Biochemist: The target is a DUF3006 domain-containing protein from Halolactibacillus, possibly just one domain of it: MKTVAVIDRFSDQDTAVILVESVQKEFVVKQAELPQEAKPNDYLDVEIIGQTLRIIGINHEETSSRKTSIQDKMAKLRAKNSGVSRRRR

The starting nanobody, numbered sequentially rather than by an antibody scheme, is: EVKLVESGGGLVQPGGSLRLSCAASGSISFFFAIGWYRQTPGKQRDLVADIVNGVGINYGDSVKGRFTISRDNTKNTVYLQMNSLKPEDTAVYYCYGLTFLGDEYWGQGTQVTVSS

Here is the predicted structure of the unmutated complex.
């Protein structure tokens, strides 16, 4: 099954935690299995085969789109909740 | 679809404590951000506390040192321990979650009233 996953964090030496929402599972993989430039909060194209995760590569479009959408939603929520500011300029 | 259900609100005297719970119908590990906002009538919702992936735990300025957010992934529940409560903490407290897919969820809200 091919789907999109996200790198949650790098954990102990040489490992990373990968979240796959479509199956509600987290996977621990070696950092060597990741593309060299992969970093936390990057989105990946992956394939799930039984209980195993195979990393295809970084999905740059999903990474950019999802980060922007999430950041926008957080910013709107936080800005709306801060009340009136004297930031007229 | 994920549902968020708050509980633990109520009436408490100033200086008292309450513990709010937010139970999720799915795994809370998949929320990019999950936490608590509160709203009083006629005002916008204010951040109380949240847990944000890559950032950690955040508190609103008025609750720092008095409130503690935590989570229990085995129960898919987020908690808000509220100590040293003041009348200005009176509000409807909402559980909020934002998934890694960008979906937003709000609970129905639970009333907290701090009064003599």

How does it sit?

Structural biologist: Every structure and outcome here is computed, not measured. The nanobody spans two surfaces. Its F30 in CDR1 and F100 in CDR3 lie on the target's strands, around L19. Its F32, A33, L98 and framework aromatics cover a helical stretch bearing target I70, K73, M74 and L77, while its D50 forms a salt bridge with target R78.

Biochemist: The first candidate makes two CDR3 changes, T99R and G102V. What do they do?

Structural biologist: T99 grazes target E21 and I70, and G102 has a backbone hydrogen bond to target K73. Predicted affinity decreases. The pose shifts, arginine finds no steady partner and valine loses the hydrogen bond. Either larger side chain might crowd the loop, so the start remains the parent sequence.

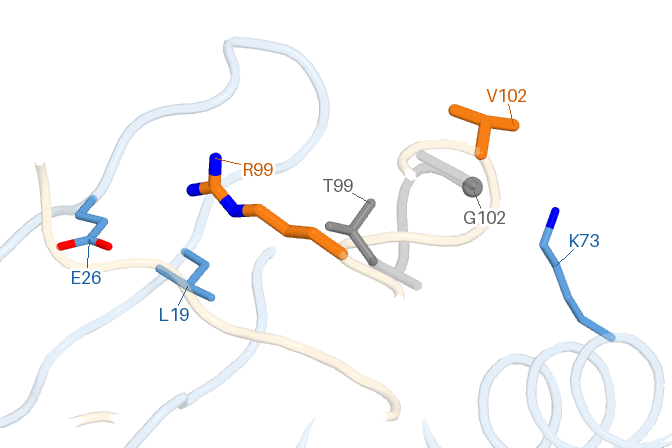
T99R and G102V near target L19, E26 and K73, with the old binder overlaid on the new pose, old side chains gray, new ones orange and target residues blue. Only one of the repeated predictions is pictured each time, with dashes for its possible hydrogen bonds; the description keeps to bonds found in a majority of the models.

Biochemist: What about L101V?

Structural biologist: L101 rests against target E21 and R66. The predicted effect is neutral, so the parent sequence stands. Valine still meets E21 and makes a backbone hydrogen bond to R66, suggesting room for a shorter aliphatic residue.

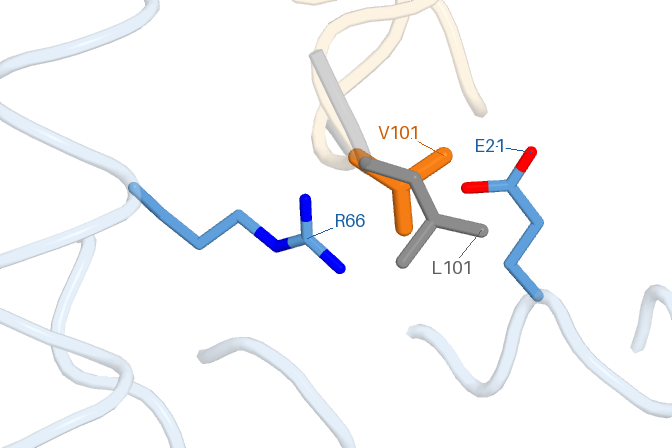
L101V beside target E21 and R66.

Biochemist: And L98Y?

Structural biologist: L98 nestles among target I70, K73 and M74. The change is expected to hurt badly and is dropped. No reliable pose emerges; perhaps this patch suits a compact hydrophobe better than a large ring with a hydroxyl.

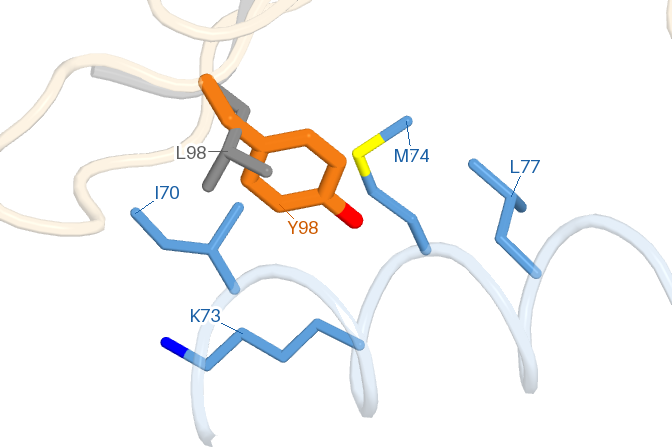
L98Y with target I70, K73, M74 and L77.

Biochemist: How does S27D with F32L fare?

Structural biologist: In CDR1, S27 brushes target Q24 and F32 leans on target I70. The modelled interaction gets much weaker, and neither is kept. The binder's placement becomes uncertain, so contacts cannot tell us whether the added charge or the lost ring matters.

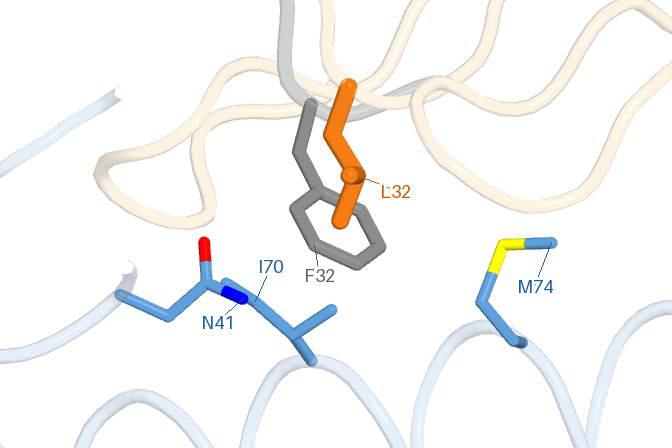
F32L with target N41, I70 and M74.

Biochemist: Suppose we combine F30Y and L98E?

Structural biologist: F30 covers target L19, V20, E21, Q24 and K25, while L98 sits on the helix. The predicted effect is strongly negative, again without a trustworthy pose, and the pair is discarded. Burying a charge against target I70 and M74 could be costly, though the tyrosine may contribute.

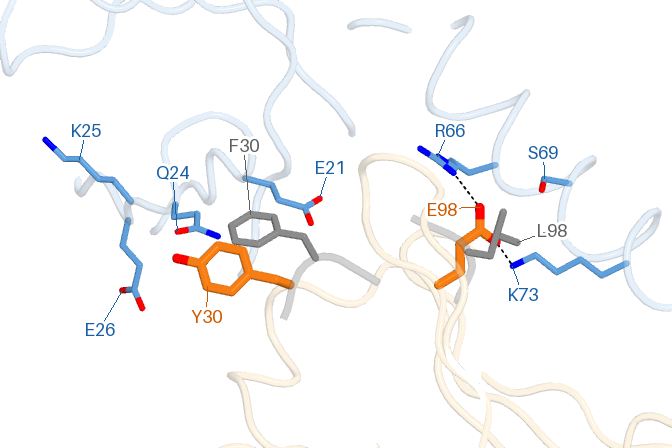
F30Y and L98E with target residues including E21, Q24 and K73.

Biochemist: What happens with F30L and G102A?

Structural biologist: These replace that broad aromatic contact and the glycine bonded to target K73. Predicted affinity increases, making this the parent sequence. Leucine touches only target E21 and Q24; alanine keeps the backbone bond and adds contact with target S69. Binder T99 gains a hydrogen bond to E21 and L101 reaches target Y43, although N53 loses its bond to target D8. The loops may settle better, but neither change can claim the credit alone.

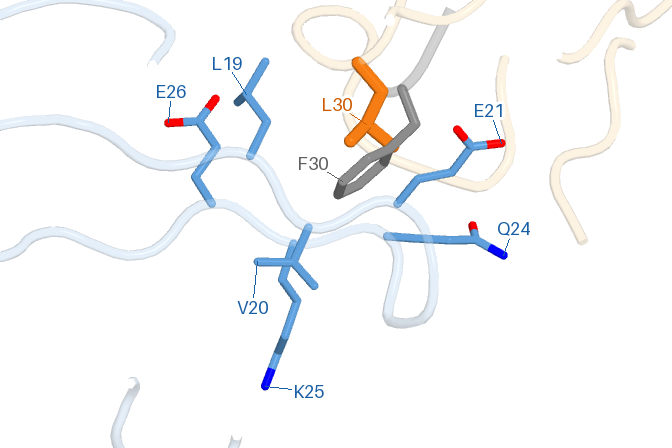
F30L against target L19, E21, Q24 and neighboring residues.

Biochemist: Next, N53K with E104I?

Structural biologist: N53 in CDR2 now hardly meets target N41, and E104 in CDR3 lies along target K73. Predicted affinity is essentially unchanged, so neither carries forward. Lysine forms a salt bridge with target D8 and hydrogen-bonds to N41; isoleucine touches target K73 and L77. Losses elsewhere, including binder L98's contact with target I70, may cancel those gains.

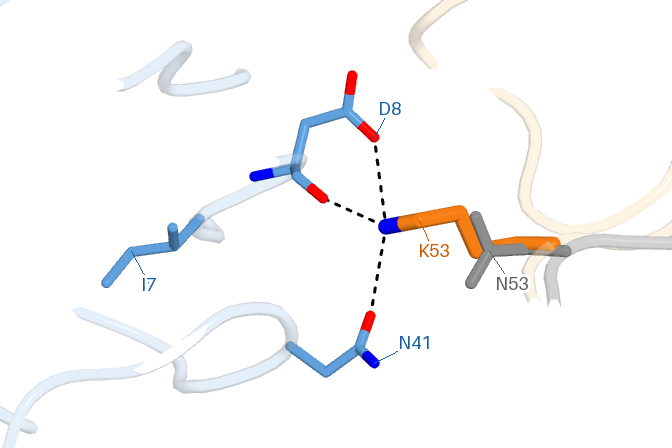
N53K near target I7, D8 and N41.

Biochemist: What of G26N and D50N?

Structural biologist: G26 in CDR1 skims target Q24, and D50 in CDR2 pairs with target R78. Together they are expected to hurt, so the parent sequence stays. N26 presses against Q24, displacing binder V2 from it, while N50 only brushes target M74. The lost salt bridge is a plausible cost, but so is replacing the glycine.

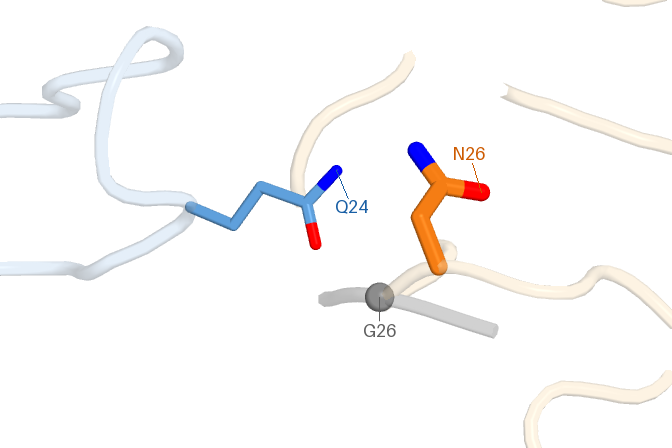
G26N beside target Q24.

Biochemist: And F32L paired with V52L?

Structural biologist: F32 contacts target I70, while V52 in CDR2 lightly touches target M74 and R78. Predicted affinity falls sharply, and both are set aside. L32 still meets I70 and L52 packs against M74, but binder L98 loses I70. The phenylalanine may help organize this hydrophobic cluster, or L52 may disturb it.

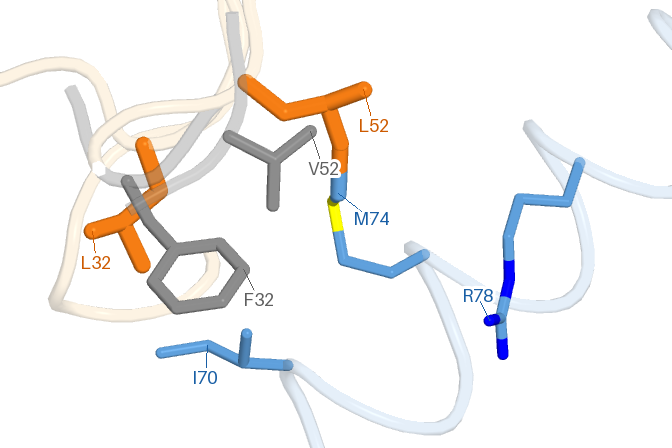
F32L and V52L with target I70, M74 and R78.

Biochemist: What does D103N do?

Structural biologist: D103 in CDR3 sits against target E21, putting two negative charges together. The modelled interaction gets stronger, and this becomes the parent sequence. Asparagine hydrogen-bonds to E21, and binder L30 gains contact with target L19. A similarly sized neutral donor probably relieves the repulsion.

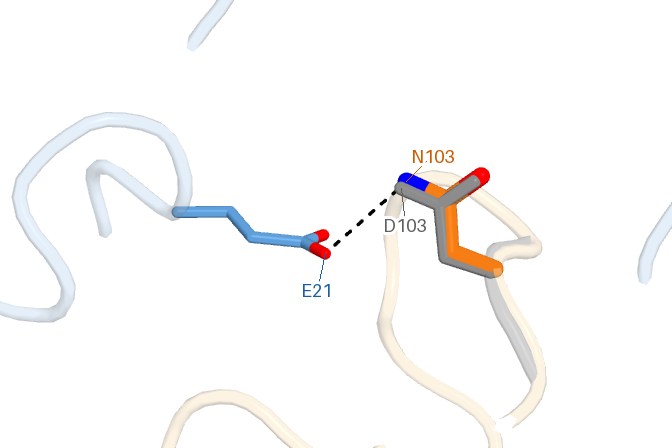
D103N beside target E21.

Biochemist: How about G26D with F32V?

Structural biologist: G26 now has a backbone hydrogen bond to target Q24, and F32 touches target I70 and M74. The predicted effect is heavily negative; neither is retained. Aspartate still bonds to Q24, but valine reaches only I70. Shrinking residue 32 may leave the helix poorly covered, though the glycine's loss confounds that reading.

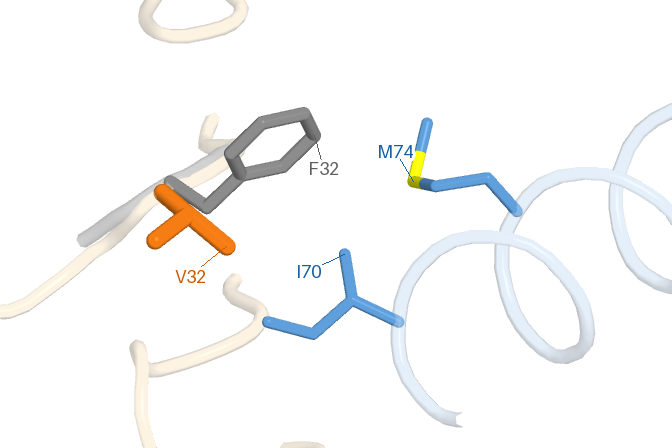
F32V with target I70 and M74.

Biochemist: Then S27A with N103D?

Structural biologist: S27 bonds to target Q24 backbone to backbone and also to target E26, while N103 bonds to target E21. The modelled interaction holds about steady, as does the parent sequence. Alanine keeps only the backbone bond, and aspartate restores the like-charge pairing. The contacts do not explain why this costs so little, which tempers the case for asparagine.

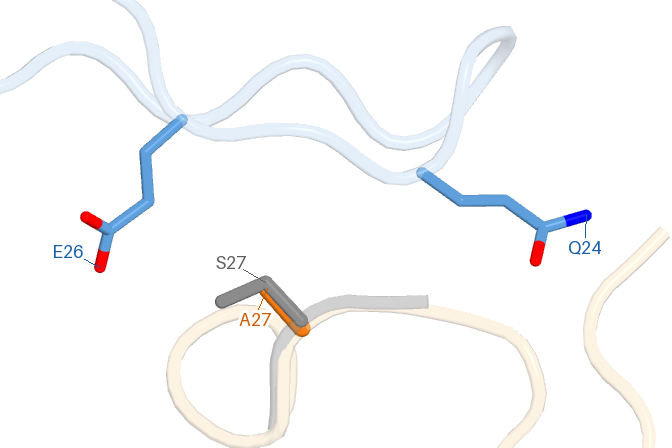
S27A near target Q24 and E26.

Biochemist: What follows from S29R and L30I?

Structural biologist: In CDR1, S29 hydrogen-bonds to target E26, and L30 touches target L19, E21 and Q24. The pair is expected to help and enters the parent sequence. Arginine lies along E26 and forms a salt bridge, despite the like charge of target R9 nearby. Isoleucine keeps E21 and Q24 but not L19. The charge pairing is an attractive explanation, although it is not isolated.

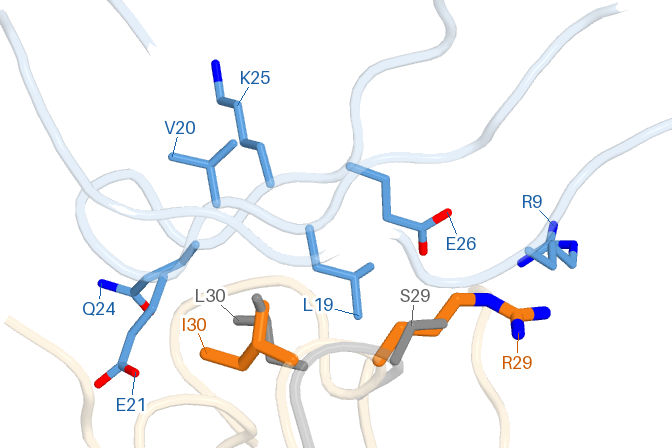
S29R and L30I with target residues including R9, E21, Q24 and E26.

Biochemist: And G26N alongside Y96L?

Structural biologist: G26 holds target Q24 through its backbone, and Y96, at the base of CDR3, rests on target L77. Predicted affinity drops steeply, so both are left behind. Each replacement keeps its partner, but binder S25 and S27 lose bonds to Q24, and L98 loses target I70. Both surfaces may be unsettled.

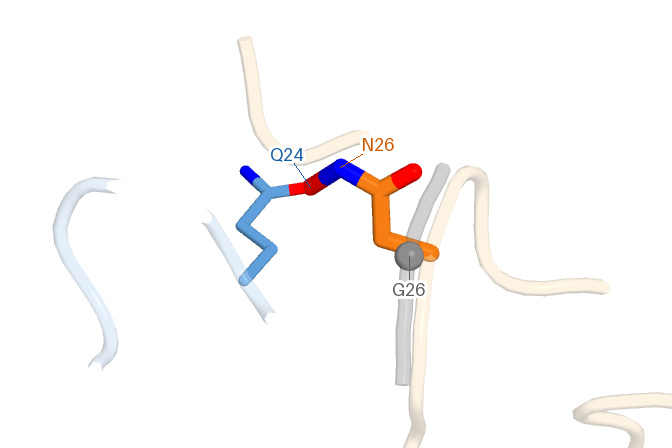
G26N next to target Q24.

Biochemist: What about A102H and E104D?

Structural biologist: A102 touches target S69 and bonds to target K73, which E104 also contacts. The modelled interaction gets far weaker, and the parent sequence is unchanged. Yet histidine adds a hydrogen bond to target E62 and packing on I70, while aspartate forms a salt bridge with K73. These contacts do not explain the loss; bulk at 102 might strain the loop, as suspected with valine.

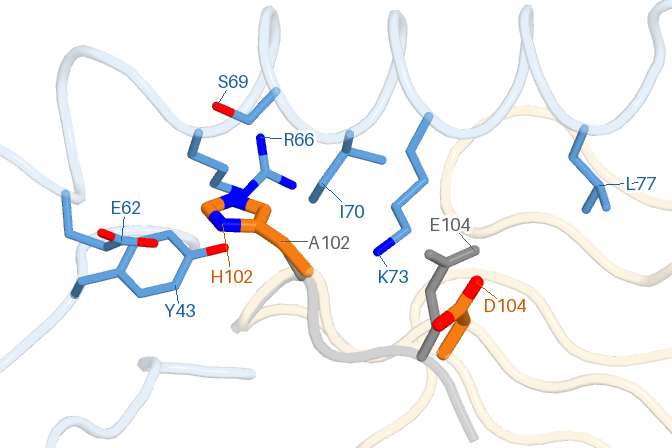
A102H and E104D with target residues including E62, S69, I70 and K73.

Biochemist: How do N103K and Y105N fare?

Structural biologist: Both original CDR3 residues hydrogen-bond to target E21. The changes are expected to hurt considerably and are not adopted. Lysine scarcely reaches E21, and N105 has no stable target contact. An opposite charge apparently cannot substitute for two well-placed donors.

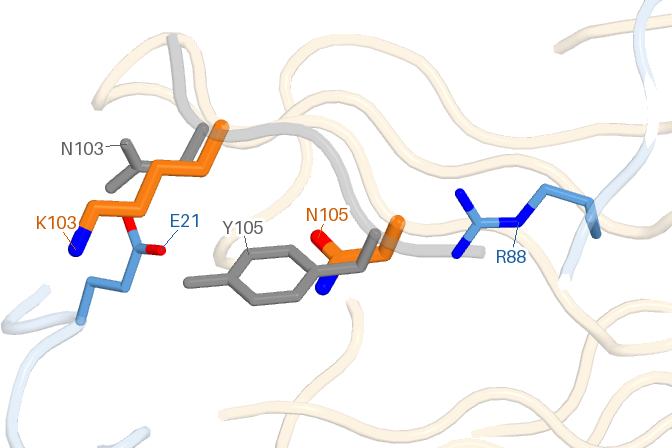
N103K and Y105N with target E21 and R88.

Biochemist: And I30G with F100P?

Structural biologist: I30 contacts target E21 and Q24; F100 packs against target V6, L19 and Y43, with a backbone bond to Y43. Predicted affinity decreases greatly, so neither stays. The pose moves, glycine bonds to target E26 instead, and proline loses the Y43 packing. Binder E1, V2 and S25 let go of Q24. Removing two hydrophobic side chains probably loosens the hold on the strands.

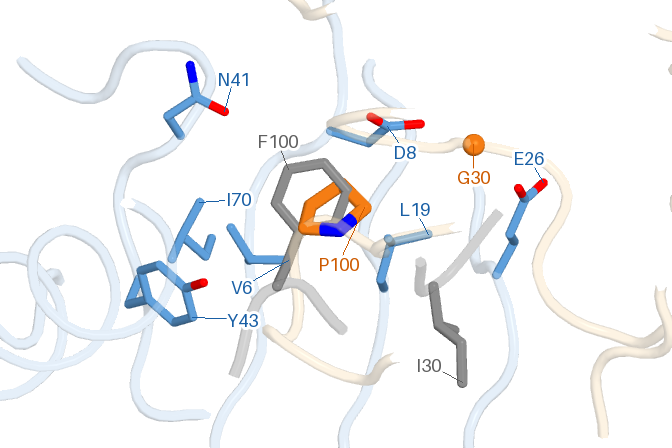
I30G and F100P with target residues including V6, L19, E26 and Y43.

Biochemist: What does G26Y do?

Structural biologist: It replaces the glycine whose backbone bonds to target Q24. The predicted effect is severely negative, and the glycine stays. Tyrosine packs against target Q24 and K25 and bonds to the target backbone, but binder V2, S25 and S27 lose their Q24 contacts. Every candidate replacing G26 fares worse, suggesting that this turn needs glycine's small size or backbone freedom.

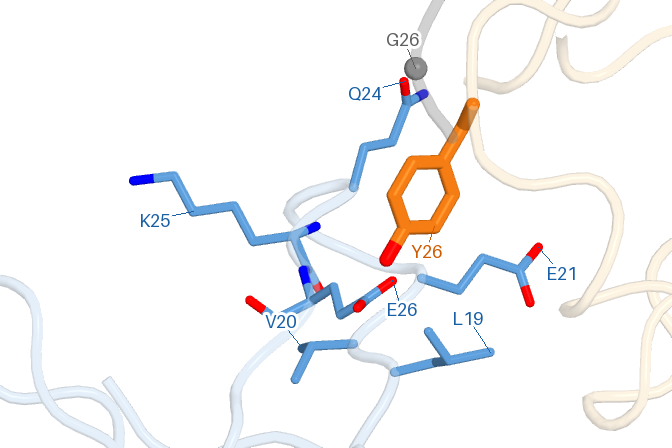
G26Y with target residues including Q24, K25 and E26.

Biochemist: Which design comes out best overall?

Structural biologist: The one carrying S29R, F30I, G102A and D103N relative to the start. It has a confidently modelled interface and much higher predicted affinity: EVKLVESGGGLVQPGGSLRLSCAASGSIRIFFAIGWYRQTPGKQRDLVADIVNGVGINYGDSVKGRFTISRDNTKNTVYLQMNSLKPEDTAVYYCYGLTFLANEYWGQGTQVTVSS

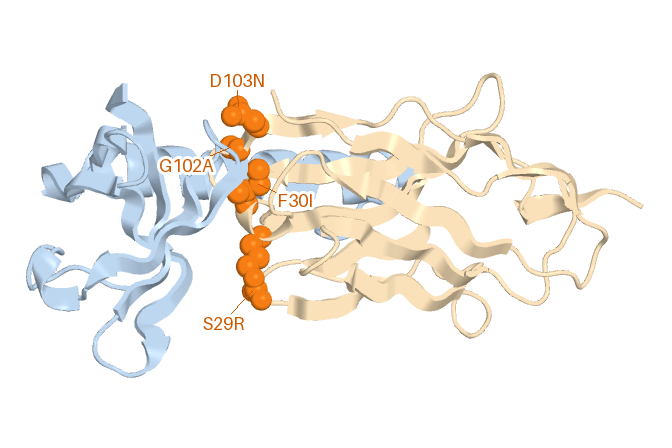
The final complex, with the target pale blue, the binder pale orange and side chains differing from the start as orange spheres.

Biochemist: So what does this target want from a binder?

Structural biologist: The predictions favor hydrophobic cover on both surfaces. On the helix, that means binder L98 and an aromatic F32 over target I70, with Y37, Y96 and W106 around target L77. On the strands, it means binder F100 against target V6, L19 and Y43, with aliphatic residues at 30 and 101.

Around these, they favor glycine at binder 26 beside target Q24, a small residue such as alanine at 102, and neutral hydrogen-bond donors at 99, 103 and 105 facing target E21. Binder R29 and D50 complement target E26 and R78. Many of these preferences rest on paired changes and remain tentative.

The clearest things to avoid are tyrosines at binder 26 and 98. Charge at 98, a smaller residue at 32, bulk at 102 and stripping down 30 and 100 also look unfavorable. Extra contacts alone do not promise higher predicted affinity, especially when they displace existing ones.